Interviewer: How does the starting design, an 84-residue minibinder, sit on this bacterial PaaI family thioesterase?

Target: MSARVPVEFRGQPEPFFALLGFDIDEVQPDFCRMRLPFRPALRTGGEMVHGGAIASLIDSAGVVAVWSNVPPEITRGATASMTVHYLAAAEGVDLVAEARIVRRGRSVVFVDVTVSSPDGEPVAKGTLVYKLSGGSSRQG

Starting design: HLTEEEKEERKKRLNKQFTNFLGRFFDFMSDADPDSEELREVLKELGKDLGVSDEEVEEAMKNPEAMQRLFQILVRRFSEQMRQ

Predicted starting complex, target first:
Amino acid sequence: MSARVPVEFRGQPEPFFALLGFDIDEVQPDFCRMRLPFRPALRTGGEMVHGGAIASLIDSAGVVAVWSNVPPEITRGATASMTVHYLAAAEGVDLVAEARIVRRGRSVVFVDVTVSSPDGEPVAKGTLVYKLSGGSSRQG
Amino acid sequence: HLTEEEKEERKKRLNKQFTNFLGRFFDFMSDADPDSEELREVLKELGKDLGVSDEEVEEAMKNPEAMQRLFQILVRRFSEQMRQ
């Protein structure tokens, strides 16, 4: 969720999407692989990566996969719903998300995302329902 | 002409710029911040590395359809750079 921020030349705060430090490894039509490098600020109880950070990684990877293959007339979108299942604790490790489109309808896109440790161990999985619409809200 | 170390530094910088752009692009597409000076400046910096002129950036800022077209170009070029 973004809020309007008064604009200054240089020195603006980072948007949330960038704040967590995601690295994008690969984007292909209907696919995104994204990493979340571990940082201590991402911890929750003890050594675990915060569940909210994992959910953010799922959402972000999914959104990139959605927008990787969108017709030019589609100019708006938002996540309508997201489900996250936490499968295992991730303690002090980088995470890898792979997002894949399950079904791309005209206005609704279904996305599956898997999150694993670098060893390939499953950490979480998620699904997104993402709504798309055309650019009728603006005049060019 | 770039060393392997210089290539990795360039990829890290591009990744940072691209993730900053993505955040602002998604805000733009949700009407959260469609005329942001920050988006314009991020696009100009990213464009230097991905071969997009300041004029093309200004055109993209005029409406969401133009921005979406530029976005697709940037995603493709970014992906190409990450493969190298």

Designer: Mainly through helices 1 and 4. The binder's F18, L22, F25, F26, F71 and F78 cover a hydrophobic patch that includes the target's F17, I24, V63 and W67, while its N15, Q68, Q72 and S79 hydrogen-bond to target backbone. All structures and outcomes here are predictions, with no experiment behind them.

Interviewer: Each round is compared with the working design, the best so far. What do the binder replacements L22F and Q68M do?

Designer: They come out behind in the prediction. F22 reaches more hydrophobic surface, but methionine cannot reproduce glutamine's hydrogen bonds to the backbone of target V70, P71 and I74, a plausible cost.

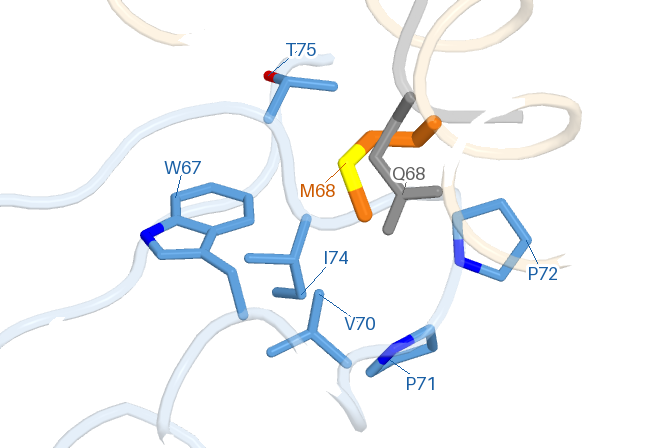
Q68M beside target W67, V70, P71, P72 and I74, with the old side chain gray, the new orange and the target blue. Here and below, any dashes link polar atoms that lie close in one sampled model; the text goes by what most predictions agree on, which may be fewer bonds.

Interviewer: And N15Y with S79I?

Designer: Computed binding drops sharply. Both residues still touch the target, but their hydrogen bonds to the backbone of its I24 and V27 disappear, perhaps leaving those strand edges unsatisfied.

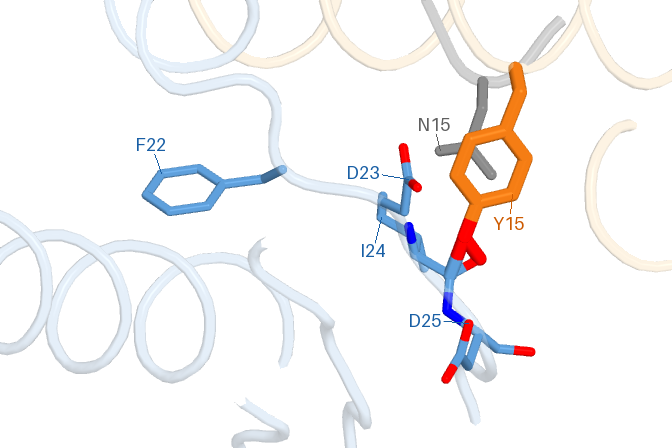
N15Y near target D23, I24 and D25.

Interviewer: What about F25M, D27Q and P34V?

Designer: That variant is inferior by the score. Positions 27 and 34 make no lasting contact before or after, so suspicion falls on M25, which gives up phenylalanine's contact with target W67.

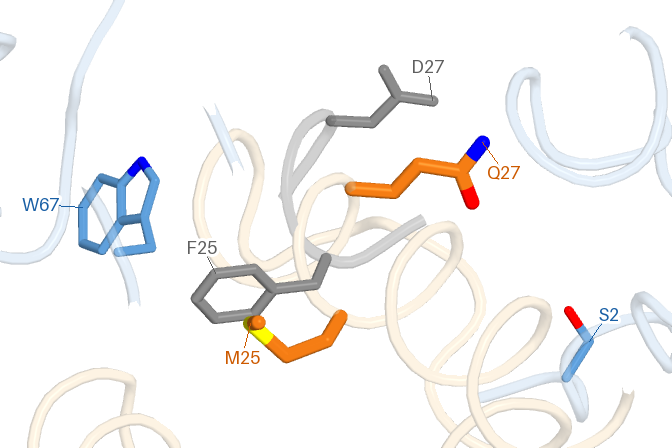
D27Q and F25M with target S2 and W67.

Interviewer: Suppose N15Y comes with F28G and V52I.

Designer: They are predicted to weaken binding greatly. Here Y15 keeps the hydrogen bond to target I24, so losing that bond cannot explain both tyrosine results. Positions 28 and 52 have no stable target contact, though glycine may destabilize helix 1.

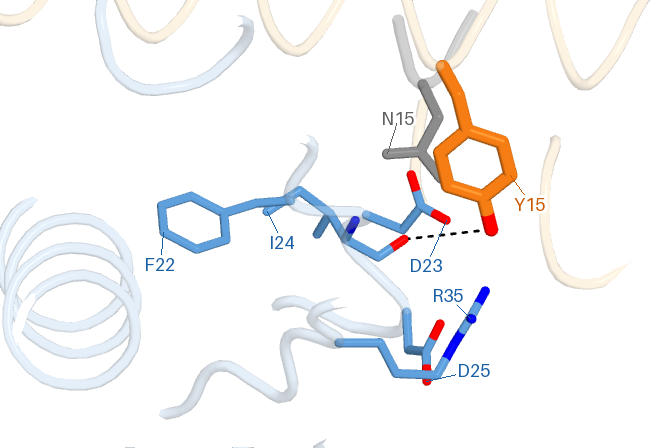
N15Y among target F22, D23, I24, D25 and R35.

Interviewer: How do F25L, F26L and D31N fare?

Designer: They land far behind in the prediction. L26 retains its partners and position 31 stays off the interface, but L25 lets go of target W67, as methionine did. An aromatic ring may suit that tryptophan better.

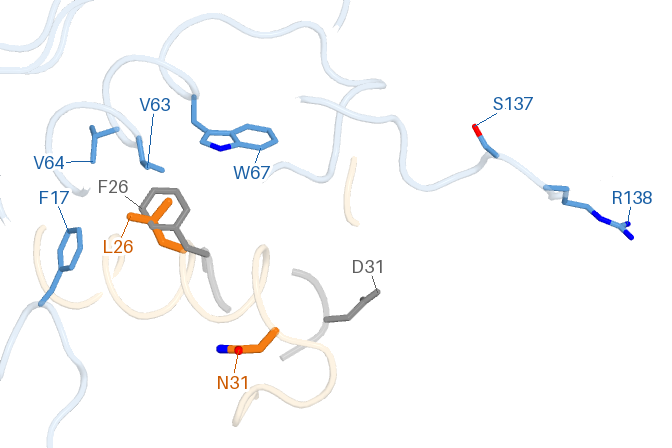
F26L and D31N with target F17, V63, V64, W67, S137 and R138.

Interviewer: And G23P with Q68N?

Designer: Computed binding goes up, and this becomes the working design. Proline rests against target P15 and F17, which glycine only grazed. The shorter N68 keeps hydrogen bonds to the backbone of target P71 and I74 and also meets W67. Either replacement could be responsible.

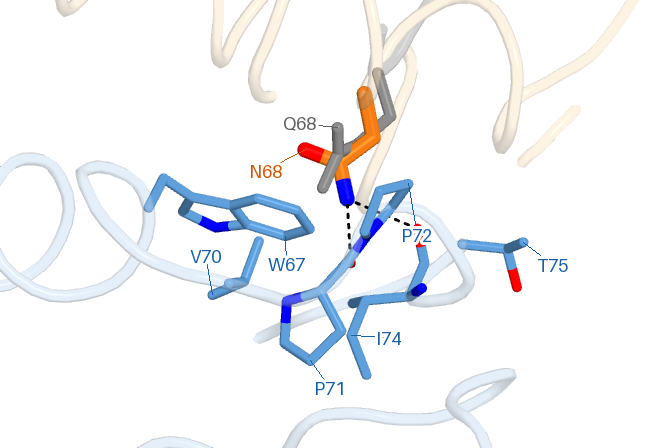
Q68N beside target W67, V70, P71, P72 and I74.

Interviewer: What happens with S30A, A32P and E65K?

Designer: Computed binding goes down. Positions 30 and 32 lose their faint contact around target R76, while K65 still touches target E73. These small changes offer no clear explanation.

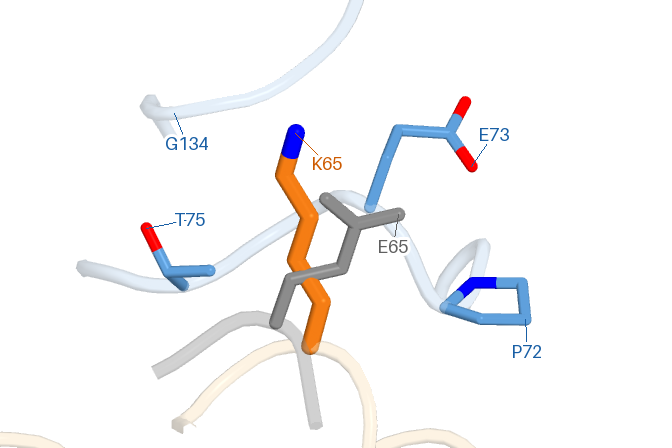
E65K near target P72, E73 and T75.

Interviewer: Then F26W and E65N?

Designer: The pair is predicted to weaken binding. N65 gains hydrogen bonds to the backbone of target P72 and E73, but W26 loses target W67 while keeping V63 and V64. The larger ring may fit less well.

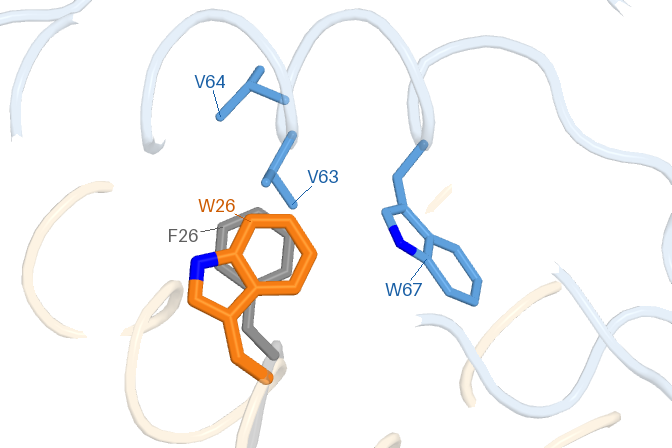
F26W with target V63, V64 and W67.

Interviewer: What of R24V with M29Q?

Designer: It is markedly inferior by the score. Valine no longer reaches target P15. Q29 hydrogen-bonds to the backbone of target T75, but methionine's packing against W67 and T75 is gone, as is its backbone bond to target G77. The new bond seems poor compensation.

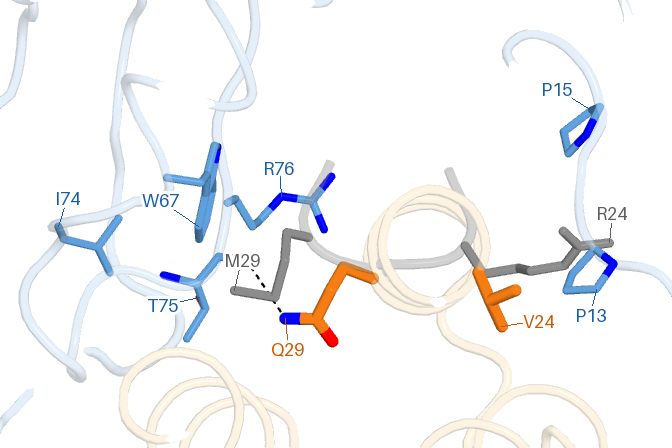
M29Q and R24V with target P15, W67, T75 and R76.

Interviewer: How about F71Y and V75A?

Designer: Computed binding falls steeply, and no reliable pose emerges. F71 lay against target W67, and V75 against target V27 and S68. Burying a hydroxyl or opening a cavity could hurt, but that is conjecture.

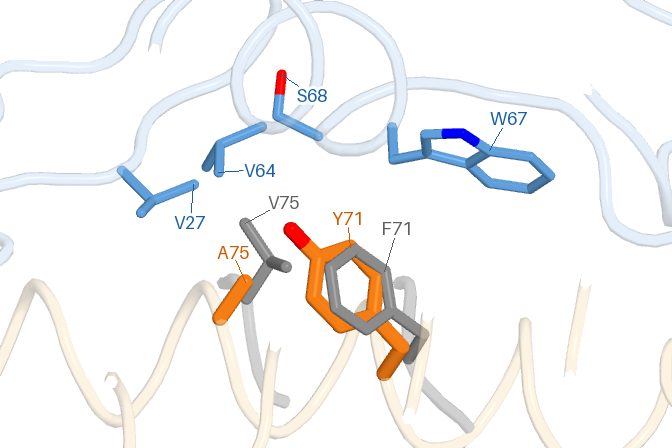
F71Y and V75A with target V27, V64, W67 and S68.

Interviewer: And N68F with S79K?

Designer: They come out far behind in the prediction, again with uncertain placement. Phenylalanine cannot supply N68's hydrogen bonds, and lysine may be too long where serine bonded to target V27 and Q28.

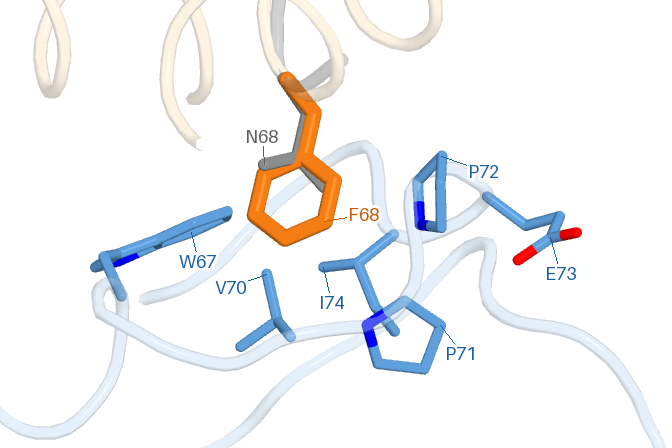
N68F, laid onto the earlier design's pose, beside target W67, P71, P72 and I74.

Interviewer: What do F18Y, P23F and S79N give?

Designer: A large predicted weakening of binding. F23 reaches in to target F22, M34 and S60, yet Y18 loses target I24, and N79 keeps the bond to target V27 but drops the one to Q28. The blame cannot be assigned to one replacement.

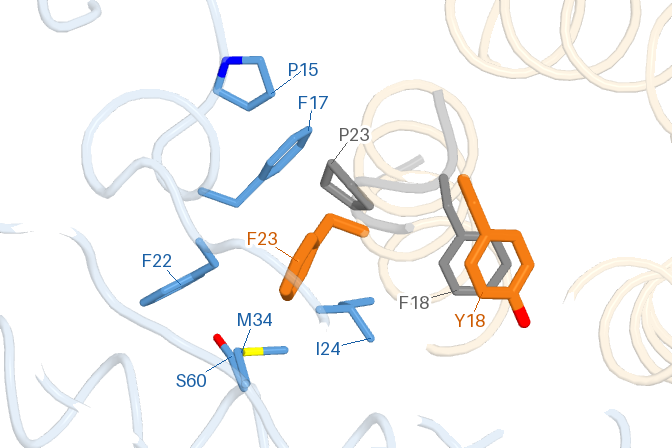
P23F and F18Y with target F17, F22, I24, M34 and S60.

Interviewer: And L22N with P23W?

Designer: By the score, this is far inferior. Tryptophan spreads across a broad target surface, including A18, F22, M34 and V64, while the polar N22 trades target F17 for I24. The big ring may crowd the site, or asparagine may dislike its greasy surroundings. More contact need not mean a better fit.

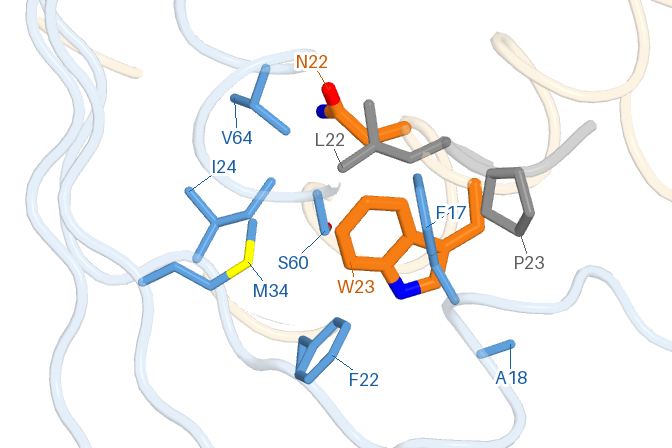
P23W and L22N with target F17, A18, F22, I24, M34 and V64.

Interviewer: Where do M29T, E38D and P64V lead?

Designer: Computed binding goes down heavily, and the binder shifts. V64 still meets target T75, and D38 loses only a marginal contact. T29, like glutamine before it, loses target W67, suggesting that methionine's hydrophobic reach matters.

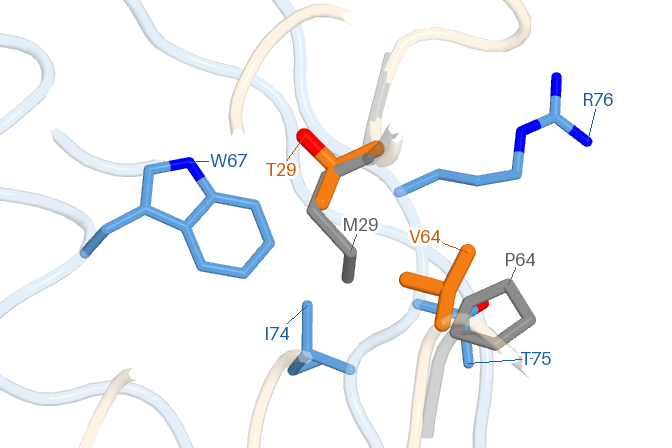
M29T and P64V with target W67, I74, T75 and R76.

Interviewer: What about N15R and P64K?

Designer: They come out ahead in the prediction and join the working design. Position 15 moves its backbone hydrogen bond from target I24 to D25, and binder T19 now bonds to I24. Arginine may also suit that acidic neighborhood, although no salt bridge appears. K64 keeps target T75, and the pair's contributions cannot be separated.

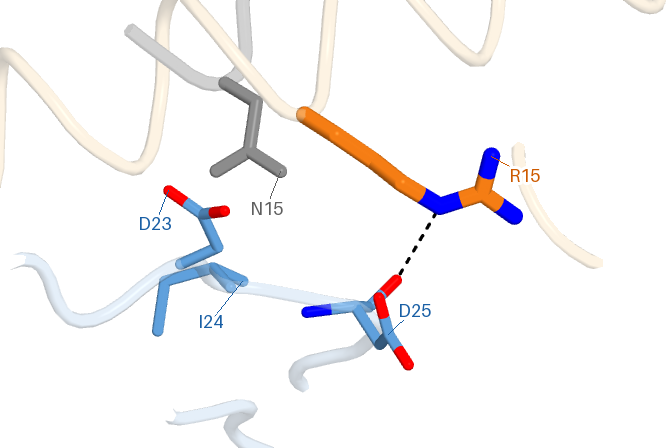
N15R near target D23, I24 and D25.

Interviewer: And L22E with N63L?

Designer: They are predicted to weaken binding severely, leaving no trustworthy pose. N63 had no lasting target contact, whereas L22 sat against target I24 and V64. Putting a charge there is the likelier problem.

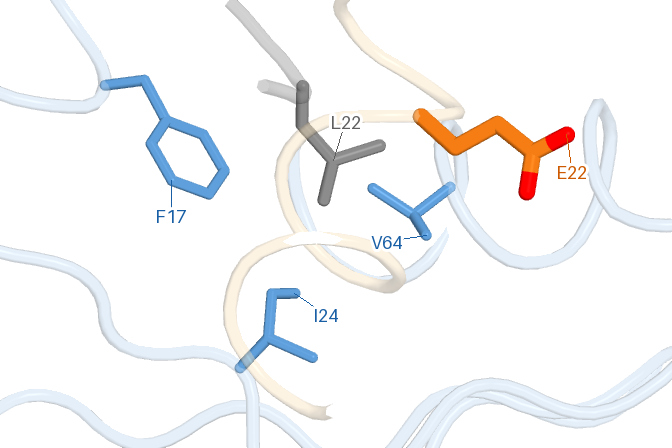
L22E, laid onto the earlier design's pose, with target F17, I24 and V64.

Interviewer: How do N63S and E65K compare?

Designer: Computed binding is essentially unchanged, so the working design stays. Position 63 remains off the interface, and K65 keeps target E73 but loses P72. Reversing the charge beside that glutamate brings no evident benefit, and hints that the earlier setback with E65K came from its companions.

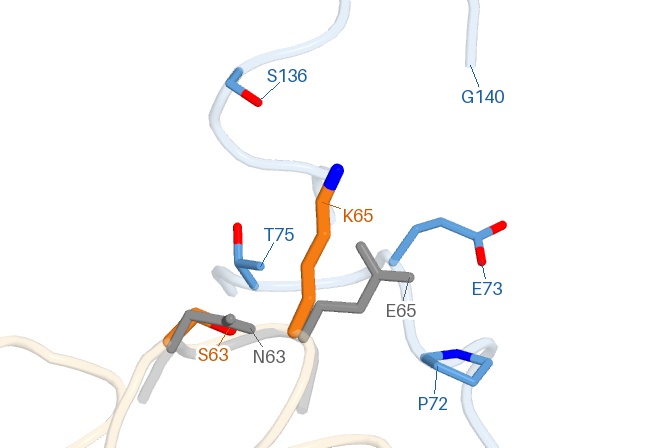
E65K and N63S with target P72, E73 and T75.

Interviewer: And P23I, D31Q and S79A?

Designer: That combination is superior by the score and is carried forward. Isoleucine exchanges target P15 and F17 for A18 and F22, while binder D27 and F26 pick up the vacated contacts. It may fill the site without an aromatic's bulk. A79 touches target Q28 as serine did by this stage, and Q31 stays off the interface. No single replacement can claim the gain.

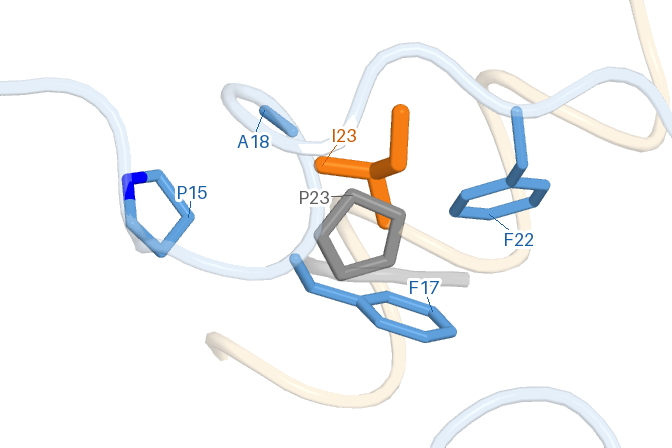
P23I with target P15, F17, A18 and F22.

Interviewer: Which design is best overall?

Designer: That one, carrying N15R, G23I, D31Q, P64K, Q68N and S79A. It is far ahead of the start in the prediction, with a confidently modelled interface.

Final design: HLTEEEKEERKKRLRKQFTNFLIRFFDFMSQADPDSEELREVLKELGKDLGVSDEEVEEAMKNKEAMNRLFQILVRRFAEQMRQ

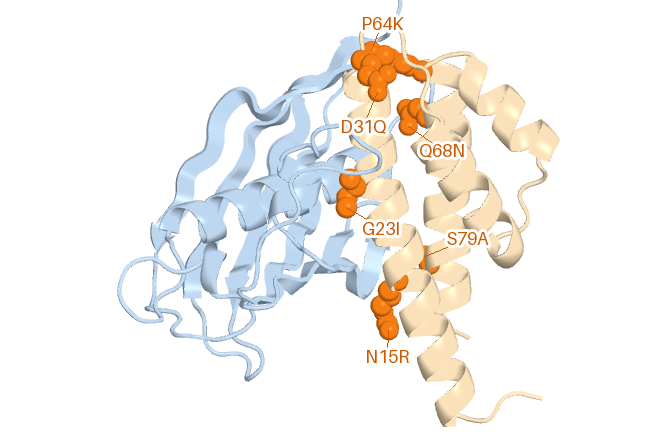
The final complex, with the target pale blue, the binder pale orange and side chains that differ from the start as orange spheres.

Interviewer: So what does this target want from a binder?

Designer: Most replacements came in groups, so these are inferences. The predictions favor a hydrophobic center: binder F25, F26, M29 and F71 around target W67, L22 against target I24 and V64, and F18, V75 and F78 around target V27. Position 23 seems to want a medium nonpolar side chain facing target A18 and F22.

At the rim, they favor side chains that hydrogen-bond to target backbone, R15 at D25 and N68 along P71 to I74, with a small residue at 79. They disfavor aromatics at 15, 23 and 68, larger residues at 79, polar ones at 22 and 29, and losing the ring at 25.